# Substitutions in a minibinder against a DUF721 domain-containing protein

The target was a DUF721 domain-containing protein.

Target sequence: MTEDPNVTRLKKSTTLGDALRELVRNLGMEGKLEEQQAVERWPRVVGERVAAHARAVFFDGGKLFVECDSATWSQELHYMKPDILNRLDRSFGRPLVRDIIFTNTRR

Starting binder sequence: MTKEEIREEMIKMIVKALDGPEGLPIFIKDENGNQVANEDAQDAIVEFLEKLAELAKELGEYEDAAKVLELADEYR

The predicted pose of the binder on its target:
């Protein structure tokens, strides 16, 4: 039988976090919050070296859009997508990012 | 500030509190990566919430501002 020792520790943080999420929802800003969270978390999940060549630019509908420096980078990261999604899930503690769309840019 | 600029500032504040760099963060991560309140940062939580309430007032959202200030009182 598995016990969850986090139940007590989550009570107060869930209340504050839930209140902030409710404020954001009441003000019509929930999508902007999720976008900013997903975009800001990308470099922390993939590391500085990857982030220098693949920049998260947009999040909508559960999809994180990432612009890559080259087709080589977009191909490599596409192959790594399941691992990156798993890291994002652990980082957020929930499945906020359901898919990552890699595109190629020359910038 | 325009209303859009106020909303952007509020979002930046909230994301920084949730994901900010080292310091006295309002939230800390537990062993599973979940955000939980940092009980050693109650003064910072109050200051954060008071700033959010001020921005909500600038949006004309006085009821939401009052709720945020009531929440801040729980950490005083």
């Amino acid at each position: 039988m598995t016990e969850d020792p986090n139940v007590t520790r989550l009570k107060k943080s869930t209340t504050l976090g839930d209140a902030l999420r409710e404020l954001v929802r009441n003000l019509g800003m929930e999508g902007k919050l999720e976008e900013q969270q997903a975009v800001e978390r990308w470099p922390r999940v993939v590391g500085e070296r990857v982030a220098a060549h693949a920049r998260a630019v947009f999040f909508d509908g559960g999809k994180l859009f990432v612009e890559c420096d080259s087709a080589t980078w977009s191909q490599e990261l596409h192959y790594m997508k399941p691992d990156i999604l798993n890291r994002l899930d652990r980082s957020f503690g929930r499945p906020l990012v359901r898919d990552i769309i890699f595109t190629n840019t020359r910038r | 500030m325009t209303k859009e600029e106020i909303r952007e500032e509020m979002i930046k504040m909230i994301v920084k509190a949730l994901d900010g760099p080292e310091g006295l963060p309002i939230f800390i991560k537990d062993e599973n990566g979940n955000q939980v309140a940092n009980e050693d940062a109650q003064d910072a939580i109050v200051e954060f919430l008071e700033k959010l309430a001020e921005l909500a007032k600038e949006l004309g959202e006085y009821e939401d501002a009052a709720k945020v200030l009531e929440l801040a009182d729980e950490y005083r």

All structures and binding changes were computed predictions, not laboratory measurements.

## 1. L52W and Y75I

Introducing L52W and Y75I gave looser predicted binding than the starting design. Binder L52, in helix 2, had grazed target L20 and L23, while Y75, in helix 3, had brushed target K12 and L16. The mutant could not be placed reliably on the target. Tryptophan may have been too bulky beside the leucines, but its effect was not isolated.

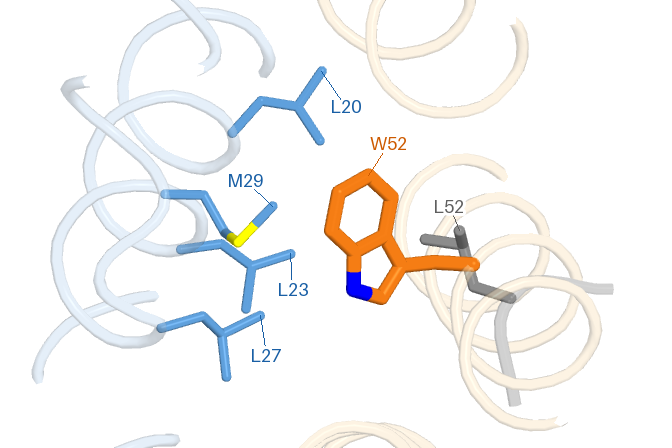
L52W beside target L20, L23, L27 and M29, with the old side chain gray, the new one orange and target residues blue. Here and below, any dashes link polar atoms that lie close in one sampled model; some don't hold up in repeat predictions, and the text doesn't count them.

## 2. Q42D and Y75V

For Q42D with Y75V, predicted binding was flat. In binder helix 2, Q42 had lacked a stable partner, whereas the negatively charged D42 formed salt bridges with target R9 and K12. Binder V75 only skimmed target K12. Charge pairs often barely repay the cost of shedding water, which may explain the absence of a net gain. Neither substitution was kept.

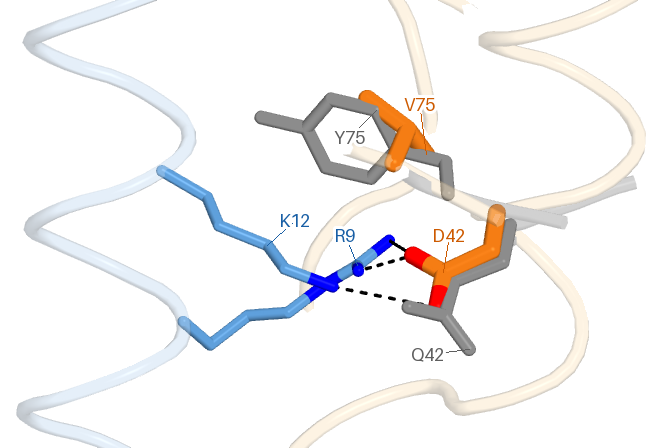
Y75V and Q42D with target R9 and K12, the old binder superimposed on the new pose.

## 3. N32D and F48Y

The modelled interaction of the N32D and F48Y mutant kept about the strength of the running best. Binder loop position 32 made no lasting contact in either form. In helix 2, both F48 and Y48 rested against target L20, suggesting that the shared ring served equally well with or without a hydroxyl. The starting design was retained.

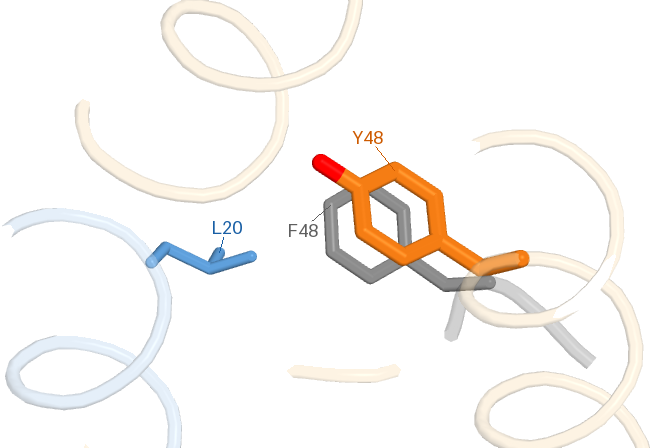
F48Y beside target L20.

## 4. R7V, V15K and D64I

R7V, V15K and D64I were evaluated together, and the mutant was predicted to bind about as tightly as the running best. Its pose differed. In binder helix 1, position 7 left target M29 for a glancing contact with Q36, and position 15 moved from target Q36 to Q37. In helix 3, I64 met target M29, replacing the aspartate's packing on target L23 and hydrogen bond to N26. These exchanges may have balanced out, and none was carried forward.

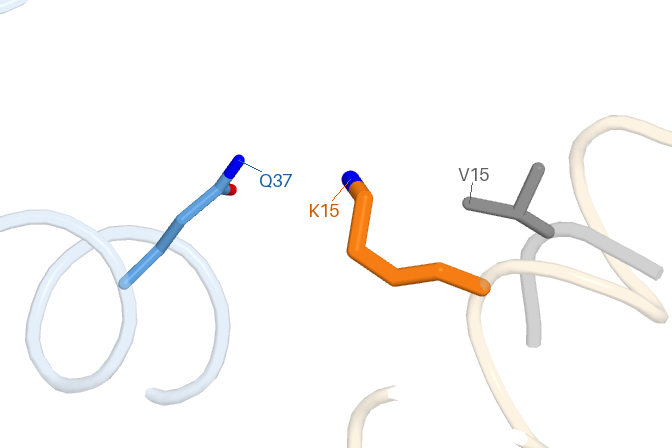
V15K with target Q37, the old binder superimposed on the new pose.

## 5. R7F, I11H and V15K

R7F, I11H and V15K, all in helix 1, were expected to weaken binding greatly. No reliable pose emerged. Binder R7 had leaned on target M29 and V15 on target Q36, while I11 had nestled among target M29, K32, L33 and Q36. Polar histidine plausibly fitted that niche poorly, although the other substitutions could have contributed.

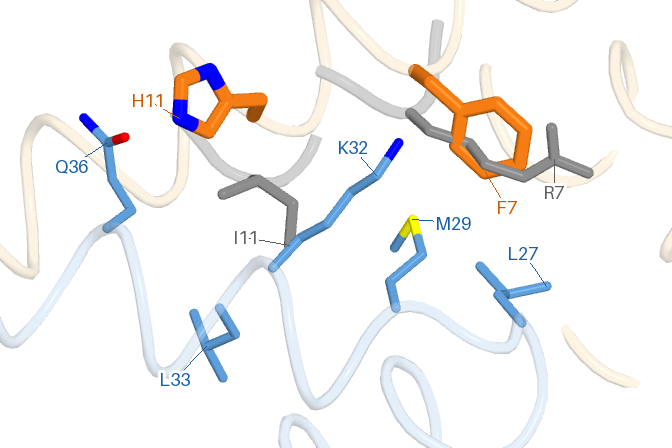
I11H and R7F with target L27, M29, K32, L33 and Q36, the mutant superimposed on the earlier pose.

## 6. A41N and D64N

Introducing A41N and D64N gave tighter predicted binding, and this mutant became the running best. Binder loop position 41 had no stable contact before or after, and N64 preserved the aspartate's contacts with target L23 and N26, so local contacts did not explain the gain. The pose shifted, however: binder V15 and D19 gained packing against target Q37, and D19 against target R41, while binder M10 left target M29.

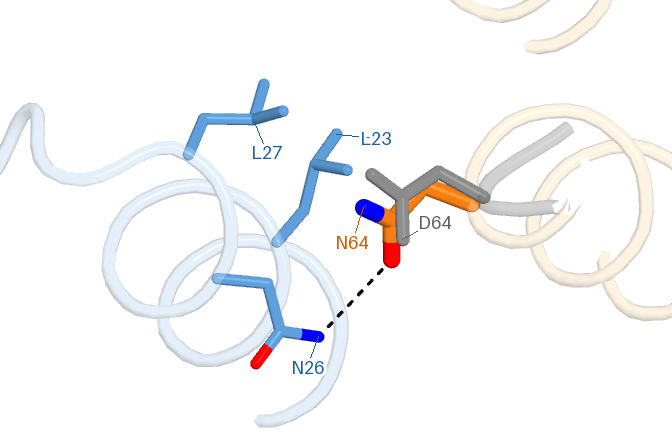
D64N beside target L23, N26 and L27.

## 7. I11Y and A37F

For I11Y with A37F, predicted binding was sharply down, and no dependable pose was found. Large rings replaced both binder I11, lodged among target M29, K32, L33 and Q36, and binder A37 in strand 2, which had grazed target L16. Either could have caused crowding, though the similar result with I11H cast suspicion on position 11.

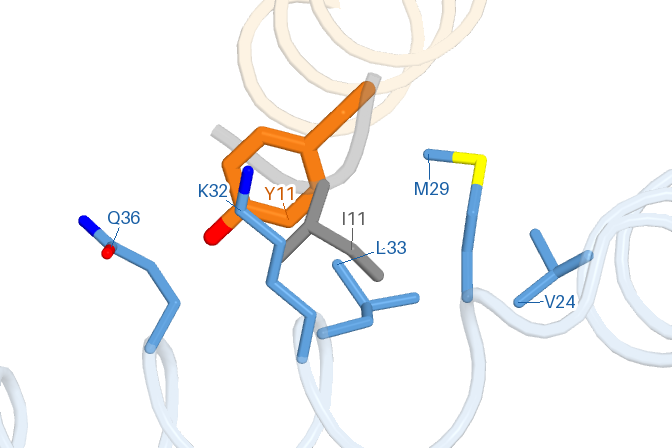
I11Y with target V24, M29, K32, L33 and Q36.

## 8. L18T and F27T

The modelled interaction of the L18T and F27T mutant lost strength against the running best. Binder L18, in helix 1, had covered target G17 and R21, and F27, in strand 1, had covered target L16, G17 and L20. T18 merely brushed target L20, and T27 made no lasting contact. The small, polar threonines probably left this largely nonpolar patch underfilled.

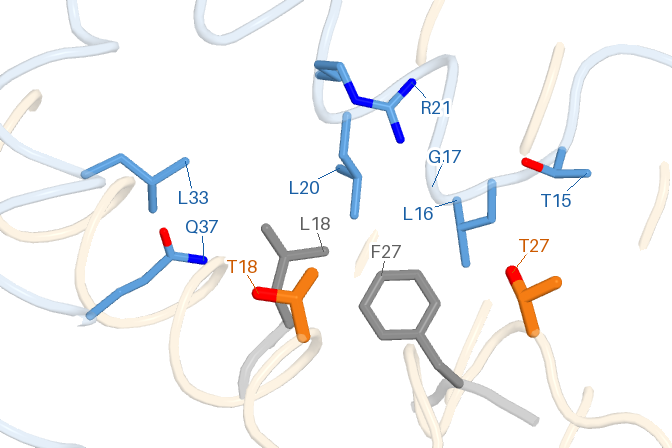
L18T and F27T with target L16, G17, L20, R21 and their neighbours.

## 9. M10W and K67Q

M10W and K67Q were evaluated together, and the mutant was predicted to bind more loosely than the running best. In binder helix 1, W10 extended the methionine's contact with target L27 to L23, V24 and M29. Position 67, in helix 3, remained marginal. However, binder E4 lost its salt bridge to target K32, and binder F27 and N64 lost packing on target G17 and L23, respectively. The bulky indole may have gained contacts at the expense of the wider fit.

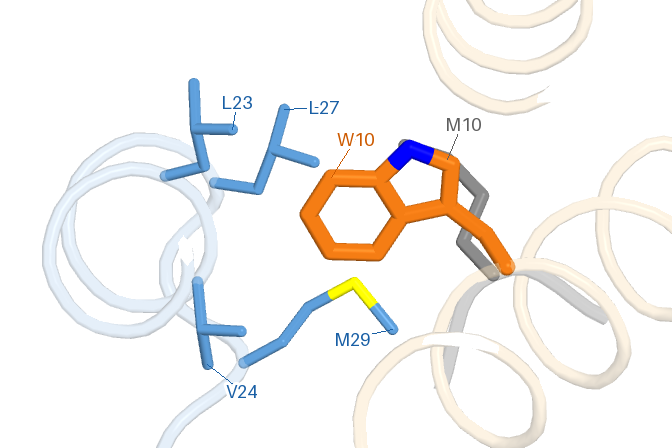
M10W with target L23, V24, L27 and M29.

## 10. V15A and A56L

V15A with A56L was expected to improve binding, and both were carried forward. Binder V15 had touched target Q36, Q37 and E40, whereas A15 touched only Q36. In helix 2, L56 reached target L23, which alanine had not engaged. Binder P21 also met target P43, although binder E4, M10 and V68 lost contacts. Relief of crowding at position 15, added hydrophobic packing at 56, or both could explain the gain.

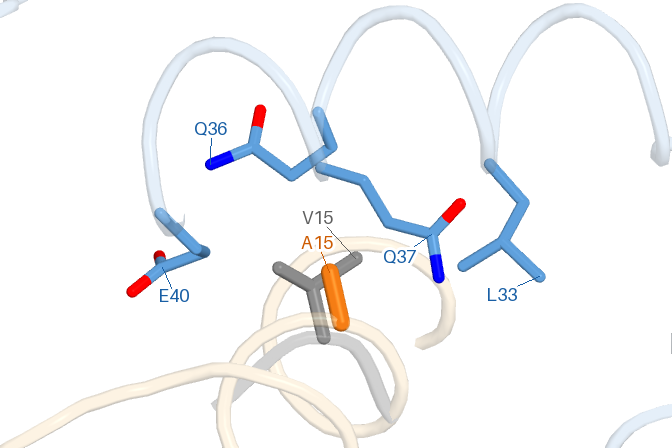
V15A with target L33, Q36, Q37 and E40.

## 11. K12F, L18F and L24P

Introducing K12F, L18F and L24P gave tighter predicted binding and a new running best. Binder L18 had by then packed only against target R21, whereas F18 spread across target G17, L20, R21 and L33. In helix 1, F12 touched target Q36 more lightly than lysine had, and loop position 24 remained without a partner. The broad nonpolar ring at 18 was the likeliest contributor, though it was not tested alone.

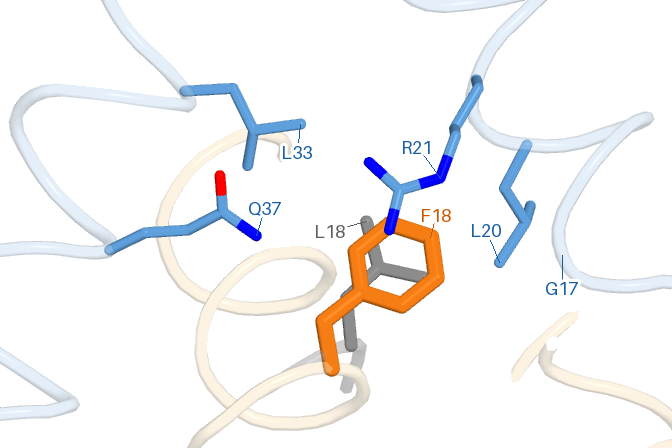
L18F with target G17, L20, R21, L33 and Q37.

## 12. A15V and Q35L

For A15V with Q35L, predicted binding was far down. Binder V15 added target L33, Q37 and E40 to the alanine's contact with Q36. In strand 2, binder Q35 had made a backbone hydrogen bond with target G17 and another hydrogen bond with target R21, but L35 only grazed target T15 and G17. Losing these polar links, renewed crowding at 15, or both may have been responsible.

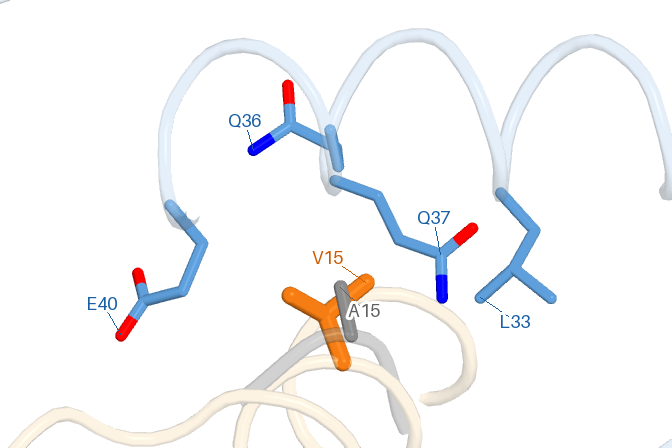
A15V with target L33, Q36, Q37 and E40.

## 13. F18Y, D19A and V36M

The modelled interaction of the F18Y, D19A and V36M mutant lost much strength against the running best. Binder Y18 only skimmed the site that phenylalanine had filled, perhaps because its hydroxyl was hard to bury. A19, in helix 1, touched target E40 and kept a backbone hydrogen bond to target R44, but lacked the aspartate's salt bridges to R41 and R44 and hydrogen bond to Q37. In strand 2, binder position 36 lost contact with target T15. Any of these losses could have mattered.

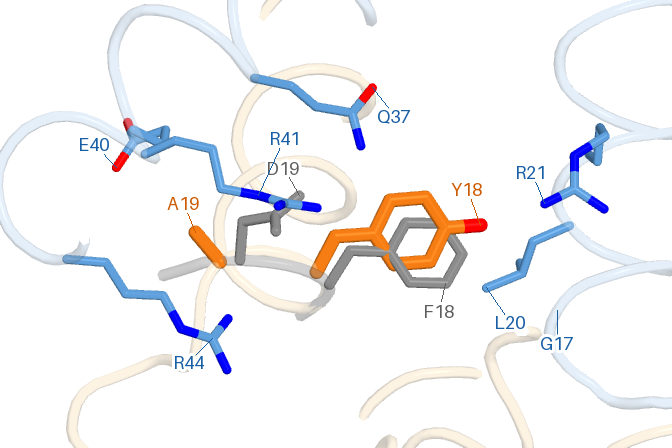
F18Y and D19A with target G17, L20, R21, Q37, E40, R41 and R44.

## 14. F12K and F18L

The reversions F12K and F18L were evaluated, and the mutant was predicted to bind more loosely than the running best. Binder K12 regained packing on target Q36, but L18 retained only target R21, and binder A37 left target L16. Because P24 was still present, the result supported a contribution from the phenylalanines, with the contacts pointing to F18.

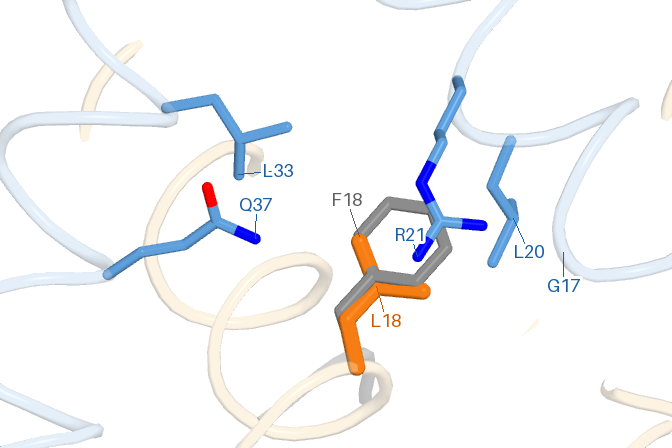
F18L with target G17, L20, R21, L33 and Q37.

## 15. I28T and K29R

I28T with K29R was expected to improve binding, and both were kept. Neither position, in binder strand 1, had a stable target contact before or after. Binder P21 recovered its packing on target P43, which had been lost in mutant 11. An indirect adjustment was possible, but the contacts offered no direct explanation.

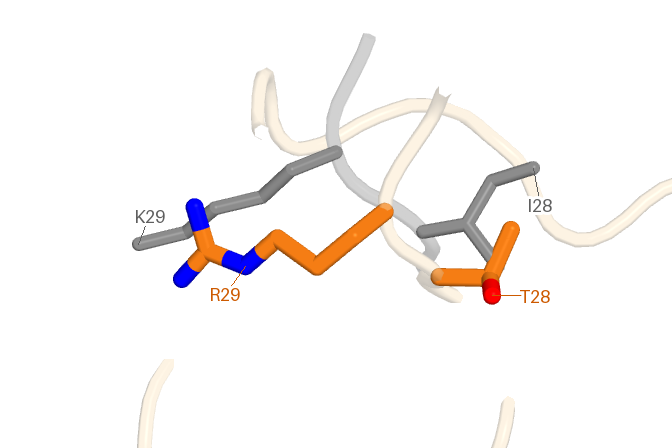
K29R and I28T, the old binder superimposed on the new pose, with no target residue near enough to draw.

## 16. F18Q, E61R and Y75D

Introducing F18Q, E61R and Y75D gave much looser predicted binding. Binder Q18 exchanged the ring's broad packing for a hydrogen bond to target Q37. Loop residue R61 still lay against target L27, and D75 gained a salt bridge with target K12. Elsewhere, binder I14 left target V24, and binder I45 and L71 left target L16. The new polar bonds apparently could not replace the lost hydrophobic contact.

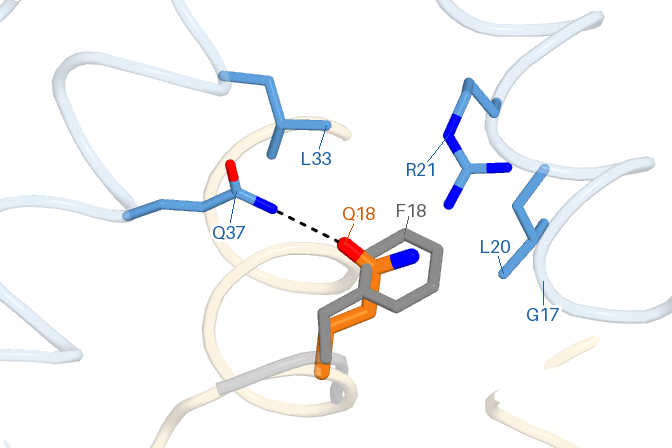
F18Q with target G17, L20, R21, L33 and Q37.

## The final design and what the predictions favored

Mutant 15 was the best overall and was predicted to bind far better than the starting design, with a confidently modelled interface. It carried K12F, V15A, L18F, L24P, I28T, K29R, A41N, A56L and D64N.

Final binder sequence: MTKEEIREEMIFMIAKAFDGPEGPPIFTRDENGNQVANEDNQDAIVEFLEKLAELLKELGEYENAAKVLELADEYR

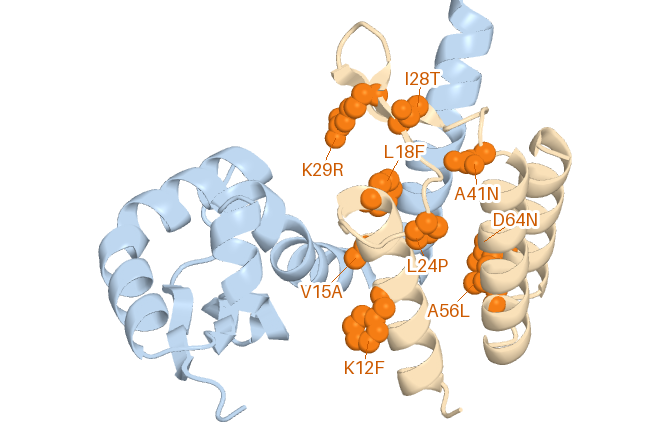
The final complex, with the target pale blue, the binder pale orange and side chains differing from the start as orange spheres.

Because substitutions came in groups, preferences at single positions remained inferences. Along binder helix 1, the predictions favored aliphatic I11 against target M29, K32, L33 and Q36, a small alanine at 15, and phenylalanine at 18 over target G17, L20, R21 and L33. They also favored keeping acidic D19 opposite target R41 and R44.

Beyond that helix, they favored nonpolar cover for the target's leucines: binder F27, I45, L49 and L71 on target L16, aromatic F27 and F48 on target L20, and L52 and L56 on target L23. Glutamine at binder 35 appeared worth retaining, and tyrosine was tolerated at 48.

The predictions disfavored mutants with rings at binder 11, tryptophan at 10 or 52, smaller or more polar residues at 18, or threonine at 27. Extra contacts, including salt bridges to target R9 and K12, did not reliably improve predicted binding.